# Editing a minibinder against a DUF2399 domain

A surface that mixes greasy side chains, charges and exposed backbone asks several things of a binder at once. It has to cover the nonpolar patches, complement the charges and supply hydrogen bonds wherever it displaces water. Our target, a DUF2399 domain-containing protein from Longimycelium tulufanense, offers such a surface to a 69-residue minibinder. All structures and binding effects here come from computation, not measurement.

Target sequence: MWIGAEKDTVRLMITQWTETLGIPVIICRGFGSQSYVDQVRDRVLDDGRPAVLLYVGDWDASGEDIQRDWMKRTGCWSVARRLAVTKRQANGLPSAPAKQGDPRWPKFAARHGYDVHNPVQWEVEALPPERLRRLVLAAVDRYLDRAQFNRVLDRERREQAELAAFVRQWRDRSP

Starting binder: MRRRARRVLEFFERRDAVDPGLIRLIRKWYRFITRLARENGLSDDITVLFLIIAFRRARRRHGRYFRFR

Structure prediction before any mutation:
Amino acid sequence: MWIGAEKDTVRLMITQWTETLGIPVIICRGFGSQSYVDQVRDRVLDDGRPAVLLYVGDWDASGEDIQRDWMKRTGCWSVARRLAVTKRQANGLPSAPAKQGDPRWPKFAARHGYDVHNPVQWEVEALPPERLRRLVLAAVDRYLDRAQFNRVLDRERREQAELAAFVRQWRDRSP
Amino acid sequence: MRRRARRVLEFFERRDAVDPGLIRLIRKWYRFITRLARENGLSDDITVLFLIIAFRRARRRHGRYFRFR
């Protein structure tokens, strides 16, 4: 399970909130380098299981294109889900002016019922940070097997202890 | 010297750079095994073998606690 963020500040916040779980939190900027895209795809495919991307980005005319481009270029996701900002969330938040003359705006406005003559956007930062935190952690919790997580931690501790014991026996046999 | 051990670490760090959680786990094993090797006088060959085994195991198991739905 992976989390994608459009902005580095959002990535850093999400990384802090999920630090103990080891979730990869990536940058999903428009037209990311092909080397970065390839590394993500290769890491996901190496796991061999169906992959989930949880996406966090602005609700604006370019955001759907950026997300779609990233999904297509990586080509490795079984499920992609936008956590924030969704259309429903945007309806409850103050909008900000968006760039005039964006060629993507007329189509986006028509698709979602906005005024073609008044470009608007909703930034992730319009969400209170605690609300974003709850959305992220709740979504992560749906995919987390807590019993398995605890078993992985316990196995690591045991394997470290076993390796140390083996090495000490090896040393003792080599006087 | 631990130069070979560091080159092994750097190989895995470059390979999995997009997964910081895995990198942290790999670095924990690196510190543990290199300390264990130093304290017990393990050869560089044995130390590298333990690092590769631990890193491959960590890489295989990391994130296996998430269900796909």

The binder's second helix lies against the target helix bearing L163 and V167, while its C-terminal tail runs past target L21, Y143 and P50. Each design edits the running best and is compared with it.

## D19S + L36F

This pair is predicted to diminish binding sharply. Binder loop residue D19 originally touches target P24 and forms a salt bridge with R43, while binder L36, in the second helix, rests on target L163, A164 and V167. Serine lacks the charge and phenylalanine adds bulk, but the variant has no reliable pose, so the cause stays open.

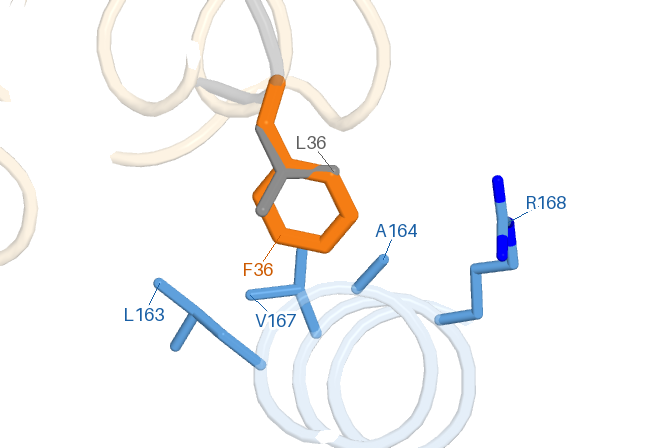
L36F laid onto the earlier pose near target L163, A164, V167 and R168, with the old side chain gray, the new one orange and target residues blue. These views use one predicted model apiece and draw its polar contacts as dashes; the text goes by what most predictions agree on, which may be fewer bonds.

## R59E + R64H

With these edits, predicted binding is reduced. Binder R59, in the third helix, and R64, in the tail, give up salt bridges to target D46 and D47 respectively. E59 makes a backbone hydrogen bond to target R43, and H64 still touches target R49. Removing positive charge beside the aspartates may cost more than is gained by easing repulsion from those target arginines.

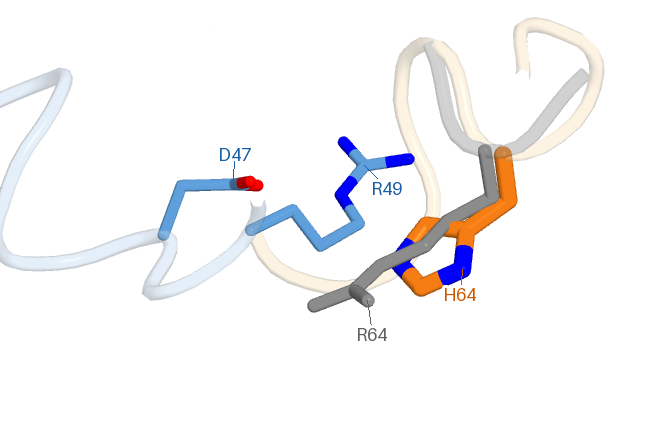
R64H beside target D47 and R49.

## L36Y + R69M

Here the expected result is a large loss of affinity. Of the leucine's target partners, Y36 keeps only A164. At the binder's C-terminus, R69 hardly meets the target, whereas M69 forms backbone hydrogen bonds with target M1, P50 and V52 and packs against W2, R43 and their neighbors. Poorer helix packing may outweigh those gains, though neither edit is tested alone.

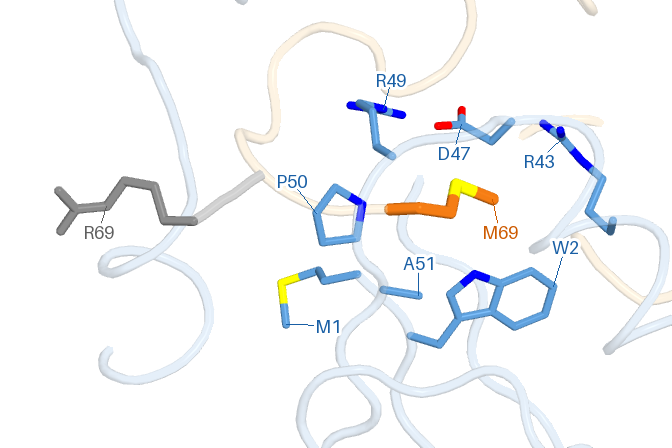
R69M near target M1, W2, R43, D47 and R49 to A51, with the old binder laid onto the new pose.

## R69A

Alanine at the terminus is expected to enhance affinity, and this design becomes the running best. Unlike the loosely placed arginine, A69 pairs its backbone with target M1, P50 and V52 and tucks against D47, R49 and A51. A small, uncharged side chain plausibly lets the tail settle along the target's strand.

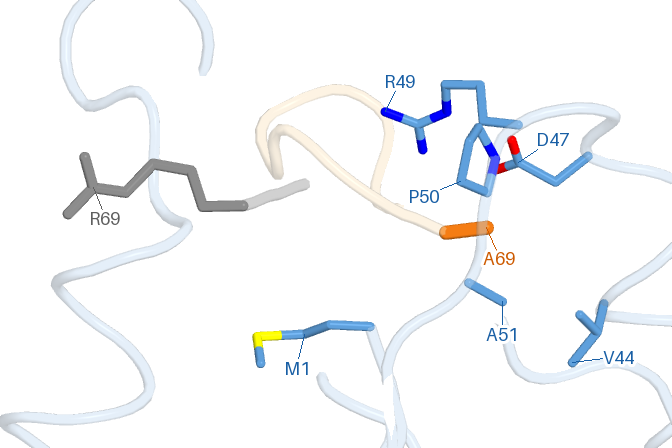
R69A near target M1, V44, D47 and R49 to A51, with the old binder laid onto the new pose.

## F32Y

Predicted binding is essentially unchanged, so the phenylalanine stays. Both rings pack on target Q160 from the binder's second helix, and tyrosine adds a hydrogen bond to that residue's backbone. The new bond may only repay the cost of stripping water from the hydroxyl.

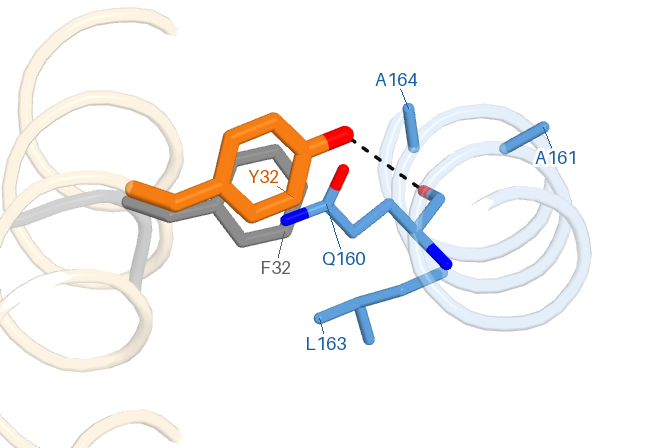
F32Y beside target Q160, A161, L163 and A164.

## L36D

This edit is predicted to diminish binding greatly. Binder D36 still touches target V167 but loses L163 and A164, although binder W29 now reaches L163. A short, charged side chain is a poor match for this nonpolar patch. Since the aromatic replacements also appear in much weaker predictions, leucine's shape may matter along with its hydrophobicity.

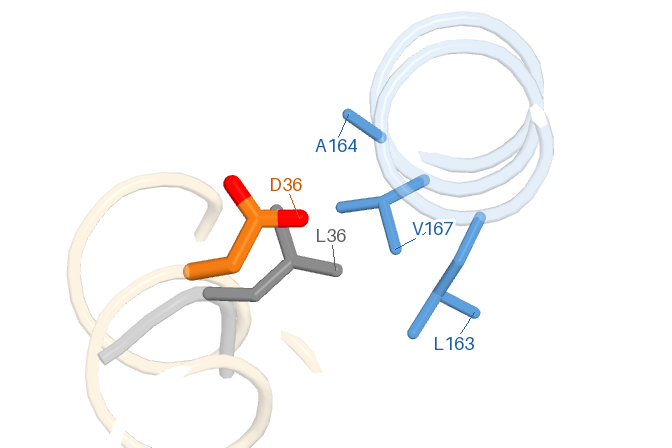
L36D facing target L163, A164 and V167.

## F32L

Leucine here is expected to reduce affinity. It still packs on target Q160, and binder W29 gains target L163, so the contacts offer no clear explanation. Given that tyrosine is tolerated, a flat ring may simply cover the glutamine better.

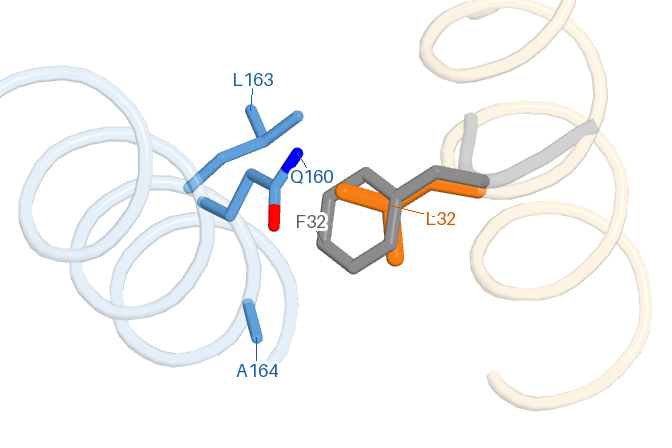
F32L beside target Q160, L163 and A164.

## R15L + A69V

Together these lower predicted binding substantially. Position 15, in the binder's first helix, has no stable target contact as either residue, and V69 retains alanine's partners. Elsewhere, the salt bridge from binder R59 to target D46 disappears. Branched valine could strain the tail, or L15 could disturb the binder's fold, but the contacts do not settle it.

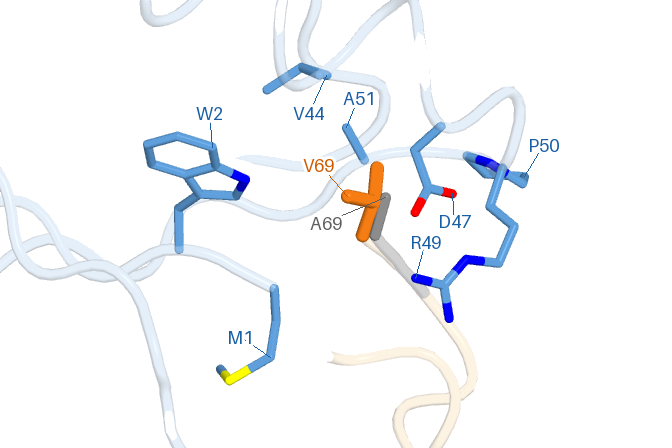
A69V among target M1, W2, V44, D47 and R49 to A51.

## F68H

Histidine in this tail position is predicted to diminish binding. In the running best, F68 packs on target P50, V52 and Y143 and forms a backbone hydrogen bond with M1. H68 touches just R49 and P50. Binder A69 also loses its bond to target M1, and binder F66 loses target V140, suggesting that the smaller, more polar ring loosens the surrounding tail.

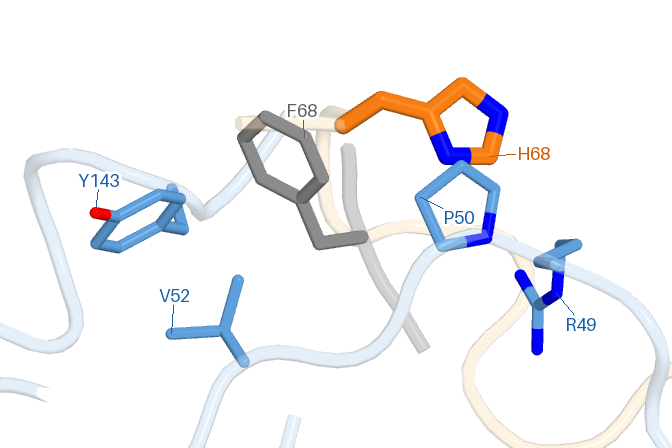
F68H near target R49, P50, V52 and Y143.

## Y65V + F66Y

Predicted binding is greatly reduced by these tail edits. Binder Y65 packs on target L21, Q148, F149 and V152 and hydrogen-bonds to the L21 backbone. Valine loses L21 altogether while picking up L144. Binder Y66 keeps phenylalanine's packing on target M1, I23, V140, Y143 and L144 and makes its own bond to L21. Either the shorter residue at 65 or a hydroxyl in nonpolar surroundings at 66 could be responsible.

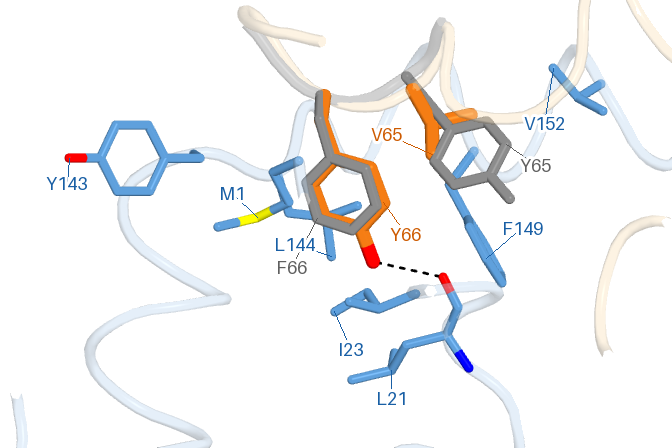
Y65V and F66Y among target M1, L21, I23, Y143, L144, F149 and V152.

## Y65I

This single edit is expected to reduce affinity steeply. Isoleucine packs on target L21, L144, F149 and V152 and preserves the backbone pairing with D145, but it loses Q148 and cannot hydrogen-bond to L21 through its side chain. Binder R67 also stops packing on target Y143. Hydrophobicity alone appears insufficient here.

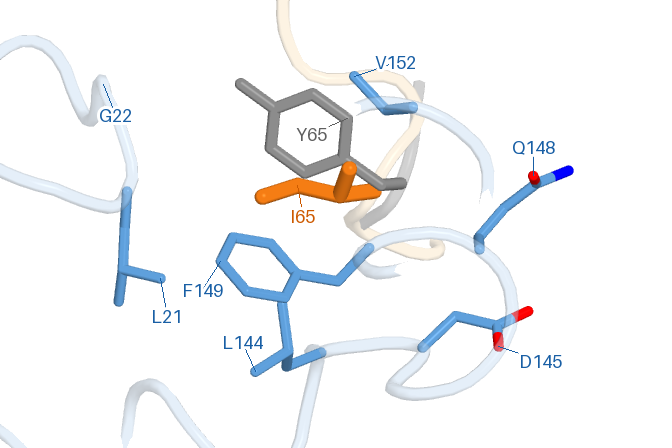
Y65I near target L21, G22, L144, D145, Q148, F149 and V152.

## G21P + K28R

This pair is predicted to boost binding and joins R69A in the running best. At the start of the binder's second helix, G21 only grazes target G22, whereas P21 packs on G22 and P24. Position 28 stays peripheral, brushing target Q160 as lysine and E156 as arginine, and binder F68 gains target A51. Proline may add both packing and rigidity, though its effect cannot be separated from the arginine's.

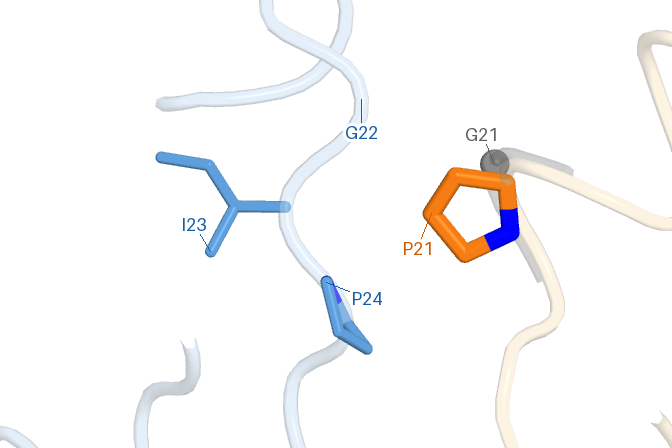
G21P beside target G22, I23 and P24.

## L25I

The swap leaves predicted binding about the same and is not kept. Either isomer, sitting in the binder's second helix, makes only glancing contact with target E156, so the branching probably matters little.

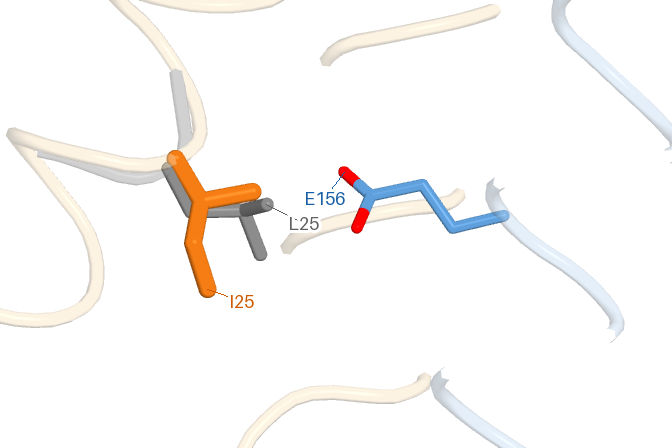
L25I near target E156.

## R67K

Expected affinity holds steady, and the running best retains arginine. Lysine loses a hydrogen bond to the backbone of target R142 but keeps both packing and backbone pairing with target Y143. That lost bond appears dispensable.

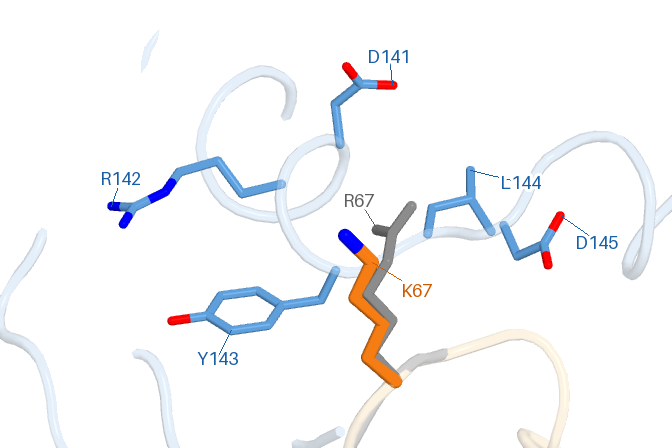
R67K alongside target D141 to D145.

## N40I + Y65W

With this combination, predicted binding is reduced. Binder I40, in the second helix, touches target V167 and R171 just as asparagine does. W65 keeps tyrosine's partners, including the hydrogen bond to target L21, and adds L144. Binder D16, however, loses its salt bridge to target R43. The larger ring might shift the binder, but neither edit can be singled out.

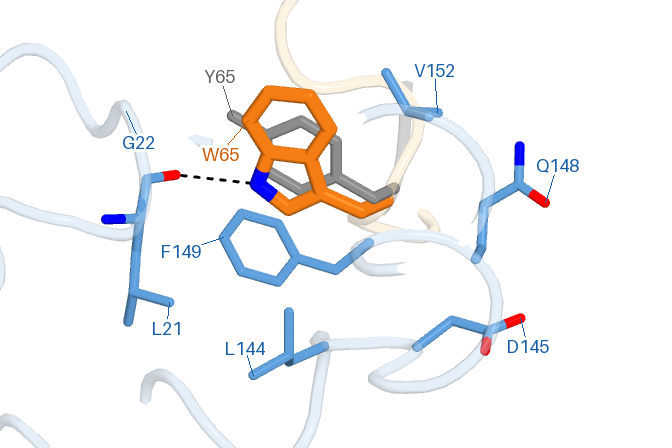
Y65W near target L21, G22, L144, D145, Q148, F149 and V152.

## The final design

The best design overall carries G21P + K28R + R69A. Its predicted binding is far better than the starting binder's, and its modelled interface is confident.

Final binder: MRRRARRVLEFFERRDAVDPPLIRLIRRWYRFITRLARENGLSDDITVLFLIIAFRRARRRHGRYFRFA

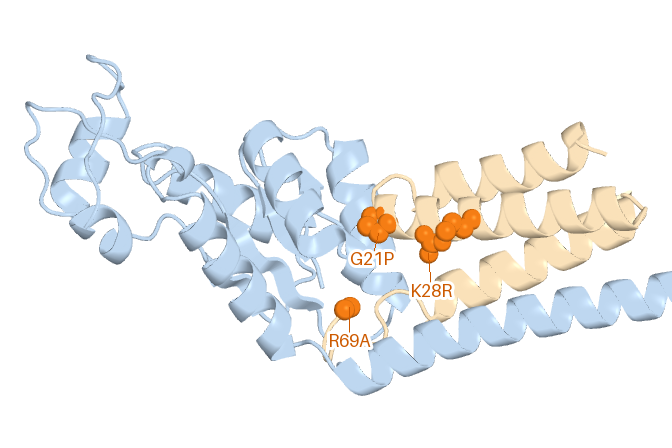
The whole complex, with the target pale blue, the binder pale orange and side chains that differ from the start as orange spheres.

## What this target wants

The predictions favor a tail that combines backbone pairing with aromatic packing. That means tyrosine at binder position 65, reaching target L21, phenylalanines at 66 and 68, and a small alanine at 69. Avoid branched aliphatic residues at 65 and histidine at 68. Position 67 accepts arginine or lysine.

Against the target's L163 and V167 helix, they favor leucine at binder position 36, where charge is costly and aromatic rings are suspect, and an aromatic ring at 32. Binder W29, I33 and F50 also pack against this helix, though none is varied here.

Elsewhere, the evidence comes from paired edits or contacts alone. It favors proline at binder position 21 together with arginine at 28, binder D16 and D19 facing target R43, and binder R59 and R64 facing target D46 and D47. Throughout, an added contact is no guarantee of better predicted binding.